Designing a nanobody against a Nocardia DUF4440 protein

The target is a DUF4440 domain-containing protein from Nocardia.

Target sequence: MGNVAIMIDHDALVAEIRTLHDDLARWLGRPDSADGLERFEAQTHDEFSMVVMQGSVVTREQLLAGLRGAGNSVPGLTIDIVDIEVLHRSAECAVARFREVHHRPEGAAARLTTALLVPDAQGRNGLRWRSVHETAAGN

The site takes in a helix running from Glu61 to Ala70 and the following loop, which carries Gly71, Ser73, Val74 and Leu77. It also includes a turn at Met53 and Gln54, and strands bearing His102, Arg104, Arg111 and Glu134.

The binder is a nanobody that starts without a reliably predicted position on the target.

Starting sequence: QLQLVESGGGLVQAGGSMRLSCAASGTGTLILTGWHRQAPGKQRELVAKIYKGEPYYDDSVKGRFTISRDNTKNTVYLQMNSLKVEDTAVYYCAAAEGEDGVDFYWGQGTQVTVSS

Backbone model:
């Protein structure tokens, strides 16, 4: 890539945050949605890791192994992304905080998520997900 | 917090049988439980799972392995019959807890070695 550093585009970042969670919700919430997992997996950086709500670090391989077995495990799931706050945005990375509202027929639960994304010209929206940290949002 | 403890692994001759157990303790409702395995140099892969009481099996183990769950003891079992050398792996119990089903919990694993 040449010698020009391009700032991560704000609208691309917002779109990526929403689209990734739509893909995840389709995989977990619908029976005929294998492309949702494929699209989700494609957006994870090779060194991806995350802190799940219970406080454990989960590697990319552990997350994907679990997800492969979890198709349609939460029937009817949708995920709304609200209150996106971009904490940092540069040519090298972006950090965003947002609320995920997970809706099911039984009710809703929220997570507060901080995510680190990095540029990748071959990624959707020019981005890959490098790391995620989730906590319960308490509502 | 959910904790998973596997037991029952060890050494067995090809053609033999072995039963693995995974006891779950802690709070929360388990939506998905199952067994995964990881052979040396390979990806961890799903072997069997129970979702809403319905078992699912990887094609490589169908007819030989049986997964079951005792909800009163919060324990998942994997009965492995007609074992083959290619079944050699570390076997991990996995569960997803909570309403969202994306928070995966893993046991520390139990080694199963099938000798010819």
């Amino acid at each position: 890539m040449g010698n020009v550093a391009i700032m991560i585009d704000h609208d691309a970042l917002v779109a990526e945050i929403r689209t990734l969670h739509d893909d995840l919700a389709r995989w977990l919430g619908r029976p005929d949605s294998a492309d949702g997992l494929e699209r989700f997996e494609a957006q994870t950086h090779d060194e991806f890791s995350m802190v799940v709500m219970q406080g454990s670090v989960v590697t990319r391989e552990q997350l994907l192994a679990g997800l492969r077995g979890a198709g349609n495990s939460v029937p009817g799931l949708t995920i709304d992304i609200v209150d996106i706050e971009v904490l940092h945005r540069s040519a090298e990375c972006a950090v965003a905080r947002f609320r995920e509202v997970h809706h099911r027929p039984e009710g809703a639960a929220a997570r507060l998520t901080t995510a680190l994304l990095v540029p990748d010209a071959q990624g959707r929206n020019g981005l890959r997900w490098r790391s995620v940290h989730e906590t319960a949002a308490g509502n | 917090q959910l904790q998973l403890v596997e037991s029952g692994g060890g050494l067995v001759q090809a053609g033999g049988s072995m039963r693995l157990s995974c006891a779950a303790s802690g709070t929360g409702t388990l939506i998905l439980t199952g067994w995964h395995r990881q052979a040396p140099g390979k990806q961890r892969e799903l072997v069997a799972k129970i979702y809403k009481g319905e078992p699912y099996y990887d094609d490589s183990v169908k007819g030989r392995f049986t997964i079951s769950r005792d909800n009163t003891k919060n324990t998942v079992y994997l009965q492995m019959n007609s074992l083959k050398v290619e079944d050699t792996a570390v076997y991990y119990c996995a569960a997803a807890e909570g309403e969202d089903g994306v928070d995966f919990y893993w046991g520390q694993g139990t080694q199963v070695t099938v000798s010819s």

Residues are numbered sequentially along each chain, not by an antibody scheme. Every structure and outcome here is a computed prediction, and none is a laboratory measurement.

Trial 1. Problem: What does K52R, in the binder's CDR2, do to the starting design? Solution: Predicted binding is essentially unchanged. Arginine keeps the positive charge of lysine, and neither design is placed well enough for contacts to be read. The starting design remains the current lead.

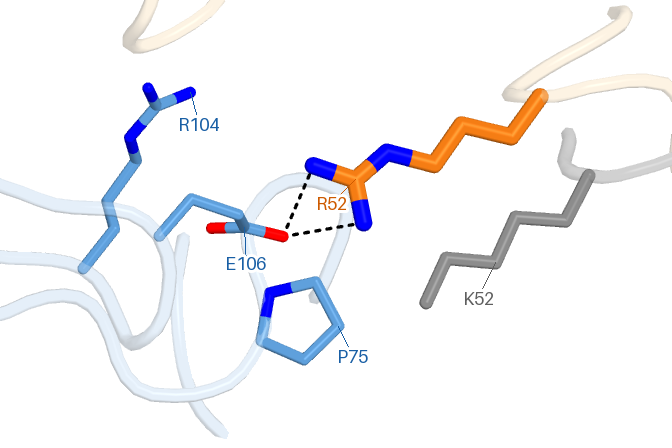
K52R is shown with the old side chain in gray, the new one in orange, and target Pro75, Arg104 and Glu106 in blue. The close-ups each come from a single predicted structure, whose polar contacts are dashed; the text follows the consensus of the predictions, so the two can differ.

Trial 2. Problem: How does the current lead respond to G101L and Y105E together in CDR3? Solution: Predicted binding is reduced, and both mutations are dropped. Leucine restricts a flexible backbone position, while glutamate replaces an aromatic ring with a charge. With no dependable pose before or after, contacts cannot explain the result.

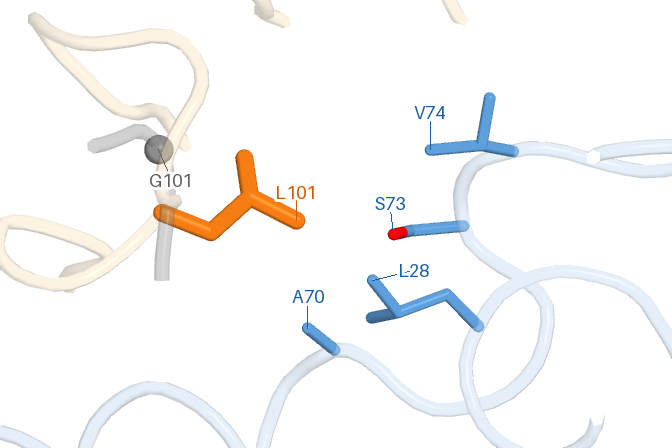
G101L is shown on superposed binders near target Leu28, Ala70, Ser73 and Val74.

Trial 3. Problem: What happens when D100Y and G101W put two aromatic residues into CDR3? Solution: The variant is a poorer predicted binder and is set aside. The loop loses a negative charge and gains considerable bulk, but its placement remains uncertain, so the cause is unclear.

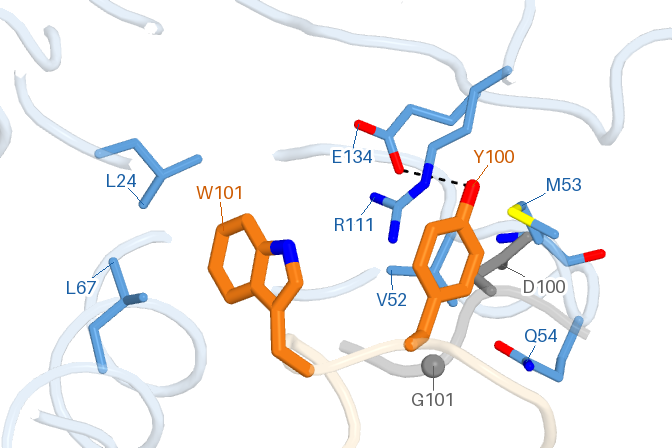
D100Y and G101W appear on superposed binders with target Met53, Gln54, Arg111 and Glu134.

Trial 4. Problem: Does shortening a CDR3 acid through E99D matter? Solution: Predicted binding stays about level, so the current lead stands. Glu99 has no reliable placement, whereas Asp99 rests against target Arg104 and near target Glu106. Attraction to one may be offset by repulsion from the other.

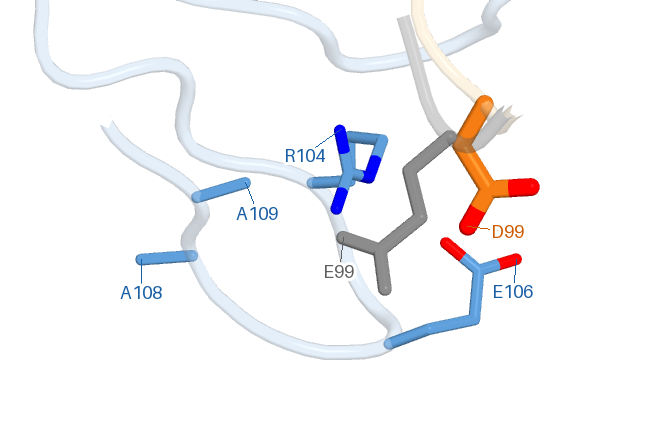
E99D is shown beside target Arg104, Glu106, Ala108 and Ala109.

Trial 5. Problem: What is the effect of Y51H in CDR2? Solution: Predicted binding is improved, and this variant becomes the current lead. The Tyr51 design has no settled pose, but His51 lies against target Ser73 and hydrogen bonds to its backbone. The smaller ring may put a hydrogen-bonding group at a suitable distance from this target loop.

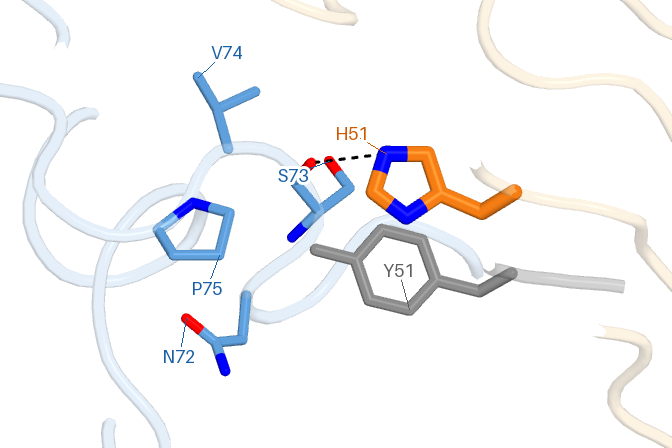
Y51H is shown with target Asn72, Ser73, Val74 and Pro75.

Trial 6. Problem: How do K52V in CDR2 and F104H in CDR3 fare together? Solution: The pair is computed to be strongly unfavorable and is discarded. In the current lead, Lys52 only grazes target Pro75, while Phe104 sits against Leu63, Gly66 and Leu67 of the target helix. The variant cannot be placed reliably. A polar histidine plausibly suits that nonpolar patch poorly, though K52V may contribute.

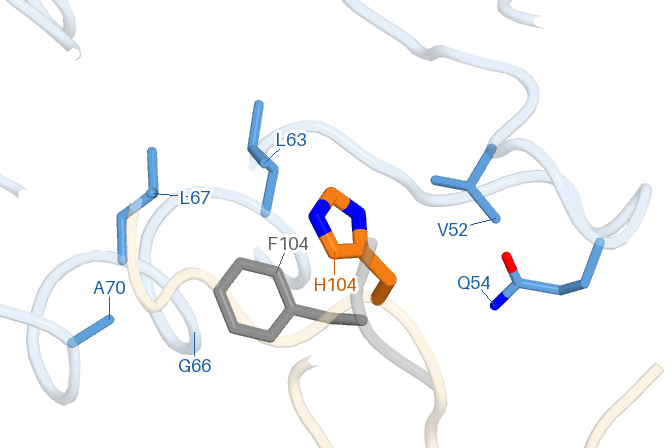
F104H appears on superposed binders near target Leu63, Gly66, Leu67 and Ala70.

Trial 7. Problem: What follows from reversing a CDR3 charge with D100R? Solution: The variant is predicted to bind far more weakly, so the current lead keeps Asp100. That aspartate touches and hydrogen bonds to target His102 and forms a salt bridge with target Arg111. With arginine the pose becomes uncertain, probably because this arrangement would bring two positive charges together.

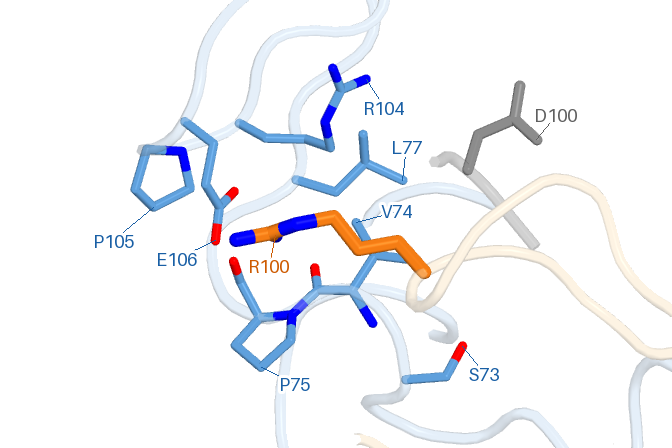
D100R appears on superposed binders with target Val74, Leu77, Arg104 and Glu106.

Trial 8. Problem: What does A96V do at the start of CDR3? Solution: It gives a better predicted binder and is carried forward. Ala96 makes no consistent contact, while Val96 brushes target Ala70, Ser73 and Val74, and the pose shifts. Binder Ile31 now meets target Val74, and binder Gly98 gains a backbone hydrogen bond with target Arg104. Binder Arg44 trades a backbone hydrogen bond with target Arg68 for packing against Gln62. Binder Asp100 loses its packing against target His102 and its salt bridge to Arg111. The gain may owe more to this repositioning than to valine's own light contacts.

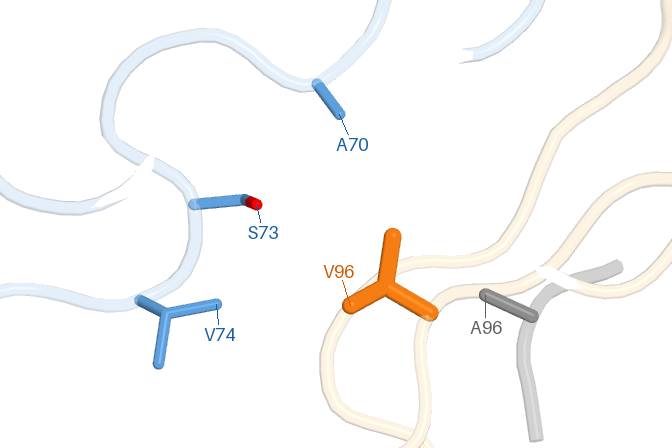
A96V is shown near target Ala70, Ser73 and Val74.

Trial 9. Problem: How does the current lead respond to D100R combined with F104L in CDR3? Solution: It is predicted to bind more tightly, and both mutations are kept. Asp100 by now only skims the target, whereas Arg100 makes a backbone hydrogen bond with target Arg111. Leu104 rests on target Gly66, as Phe104 does. Unlike in trial 7, there is no salt bridge at position 100 to lose, which may be why arginine is tolerated. Neither mutation can take the credit alone.

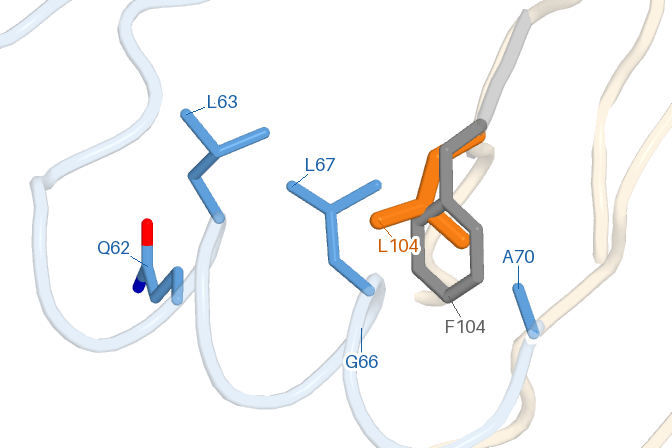
F104L is shown beside target Gln62, Leu63, Gly66, Leu67 and Ala70.

Trial 10. Problem: What happens when L104Y returns an aromatic ring to this CDR3 position? Solution: Predicted binding is sharply reduced, and leucine stays. Leu104 covers target Gly66, but the tyrosine variant has no trustworthy pose. Phenylalanine fits here in earlier leads, so the likely difficulty is the extra length and polarity of the hydroxyl against a nonpolar helix face.

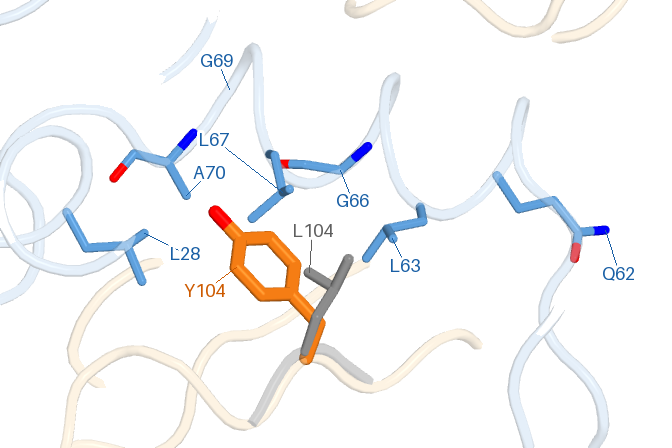
L104Y appears on superposed binders near target Leu63, Gly66, Leu67 and Ala70.

Trial 11. Problem: What is the effect of D103S in CDR3? Solution: The mutation is computed to be highly unfavorable and is not kept. Asp103 lies against target Met53 and forms a salt bridge with target Arg111, although it is also near the like-charged target Glu134. With serine, the binder's placement becomes unreliable, suggesting that the current lead depends on that salt bridge.

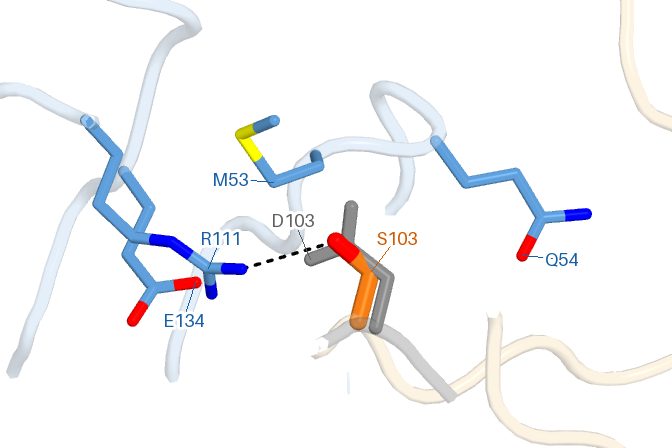
D103S is shown with target Met53, Gln54, Arg111 and Glu134.

Trial 12. Problem: How does K52V in CDR2 fare alongside R100E in CDR3? Solution: The variant is a much poorer predicted binder, and the current lead stands. Lys52 lightly touches target Pro75 and Arg100 has its backbone hydrogen bond with target Arg111, but no clear pose survives the changes. An acid might seem suited to Arg111, so simple charge pairing does not explain this. K52V also appears in trial 6, but again its effect is not isolated.

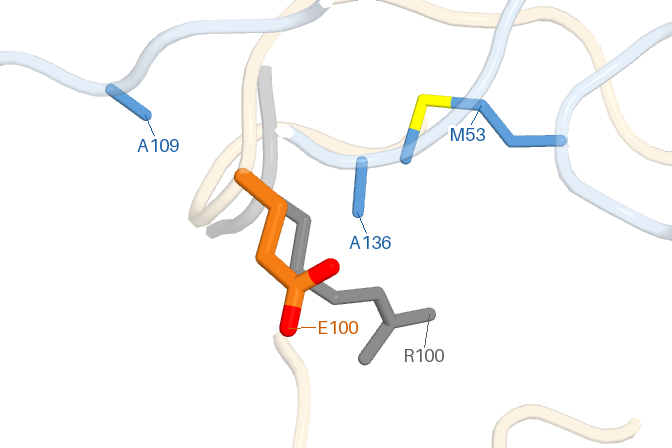
R100E is shown near target Met53, Ala109 and Ala136.

Trial 13. Problem: What comes of enlarging neighboring CDR3 residues with G101F and V102I? Solution: Predicted binding is greatly reduced, and neither is retained. Gly101 lies just within reach of target His102, Ala109 and Arg111. Binder Val102 nestles against target Val74 and Leu77 and forms backbone hydrogen bonds with target His102 and Arg111. The variant has no dependable pose, perhaps because added bulk or lost glycine flexibility disturbs this close fit.

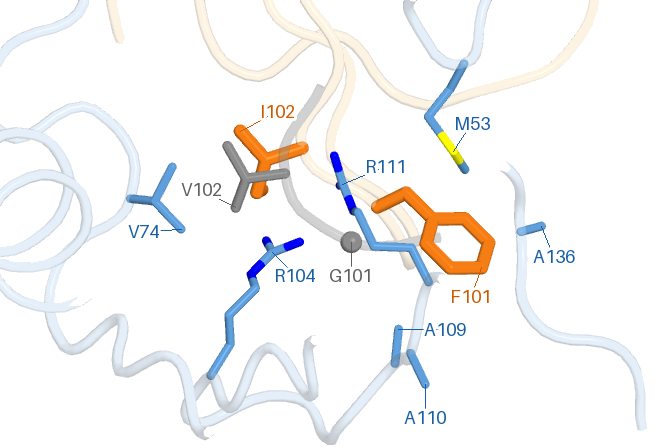
G101F and V102I are shown among target Met53, Val74, Arg104, Ala109 and Arg111.

Trial 14. Problem: What do I31V in CDR1 and R100M in CDR3 do together? Solution: The variant is predicted to bind much more weakly and is dropped. Ile31 packs against target Val74, while the shorter valine only grazes Ser73 and Val74. Met100 makes glancing contacts and lacks the backbone hydrogen bond that Arg100 forms with target Arg111. Either loosened contact could contribute.

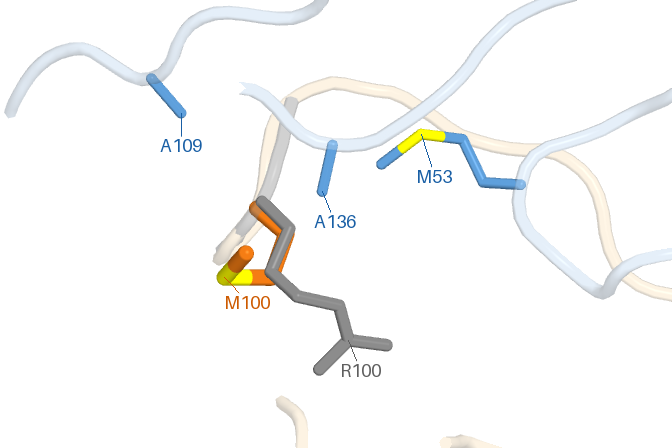
R100M is shown beside target Met53, Ala109 and Ala136.

Trial 15. Problem: How does the current lead respond to G98T with D103S, both in CDR3? Solution: Predicted binding is greatly improved, making this the current lead. Thr98 packs against target Arg104, replacing the backbone hydrogen bond made by Gly98. Ser103 gives up the salt bridge to target Arg111 but stays against target Met53, hydrogen bonding to its backbone and to target Glu134. A hydroxyl can donate a hydrogen bond to that glutamate, which aspartate would repel. Elsewhere, binder Thr33 gains packing with target Ala70, and binder Leu46 with target Arg68 and Gly69. Binder Ile31 loses its packing with target Val74, and binder Leu32 with target Ala70 and Ser73. Only G98T separates this variant from trial 11, so threonine may hold the loop where serine can find its partners. G98T alone is untested.

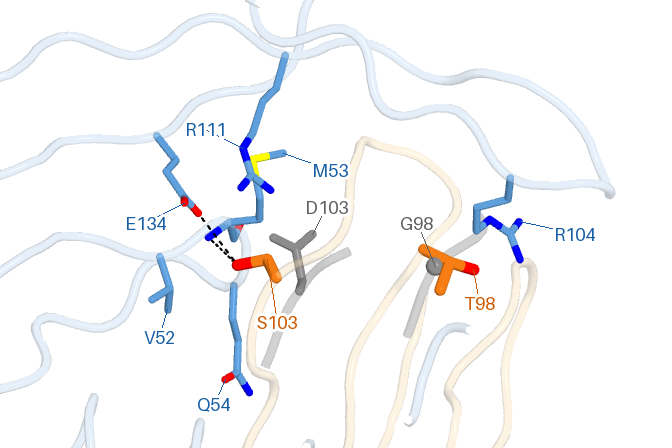
G98T and D103S are shown with target Met53, Arg104, Arg111 and Glu134.

Trial 16. Problem: What does Y56K do in CDR2? Solution: It is computed to be unfavorable, so Tyr56 stays. Neither side chain contacts the target consistently, so local contacts offer no explanation. Elsewhere, binder Thr33 and Leu46 lose their packing on the target helix, while binder Ile31 and Leu32 regain their earlier contacts. This suggests an indirect effect on how the nanobody sits.

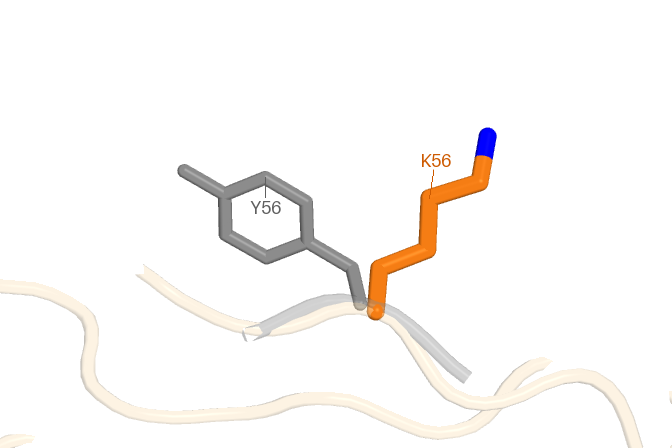
Y56K appears on superposed binders, with no target residue close enough to draw.

The best design overall comes from trial 15 and carries Y51H, A96V, G98T, D100R, D103S and F104L. It is a far better predicted binder than the start, with a confidently modelled interface.

Final sequence: QLQLVESGGGLVQAGGSMRLSCAASGTGTLILTGWHRQAPGKQRELVAKIHKGEPYYDDSVKGRFTISRDNTKNTVYLQMNSLKVEDTAVYYCAAVETERGVSLYWGQGTQVTVSS

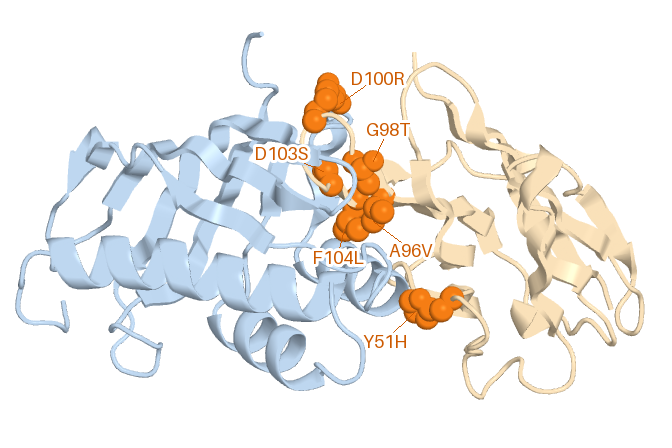
The whole final complex is shown with the target in pale blue, the binder in pale orange, and side chains that differ from the start as orange spheres.

The predictions favor a binder whose CDR3 carries much of the interface with compact side chains. Valine at 102 meets target Val74 and Leu77 and makes backbone hydrogen bonds with the target strands. A nonpolar residue at 104, here leucine, covers target Leu63 and Gly66. Serine at 103 suits target Met53 and Glu134 when accompanied by threonine at 98 against target Arg104. Arginine at 100, which finally packs against target Met53 and hydrogen bonds to its backbone, appears in a favored design only alongside binder Val96 and Leu104.

Beyond that stretch, the predictions favor histidine at 51, which hydrogen bonds to the target loop backbone, at Gly71 in the final design. Binder Thr33, His36, Gln43, Arg44, Leu46 and Lys49 line the target helix, while binder Tyr105 and Trp106 meet target Gln54.

The predictions disfavor tyrosine at binder position 104, lysine at 56, and removing an acid paired with target Arg111 without a compensating change. Every variant with a bulky residue in place of binder Gly101 is also a poorer predicted binder, though each carries a second mutation, so glycine is the cautious choice there.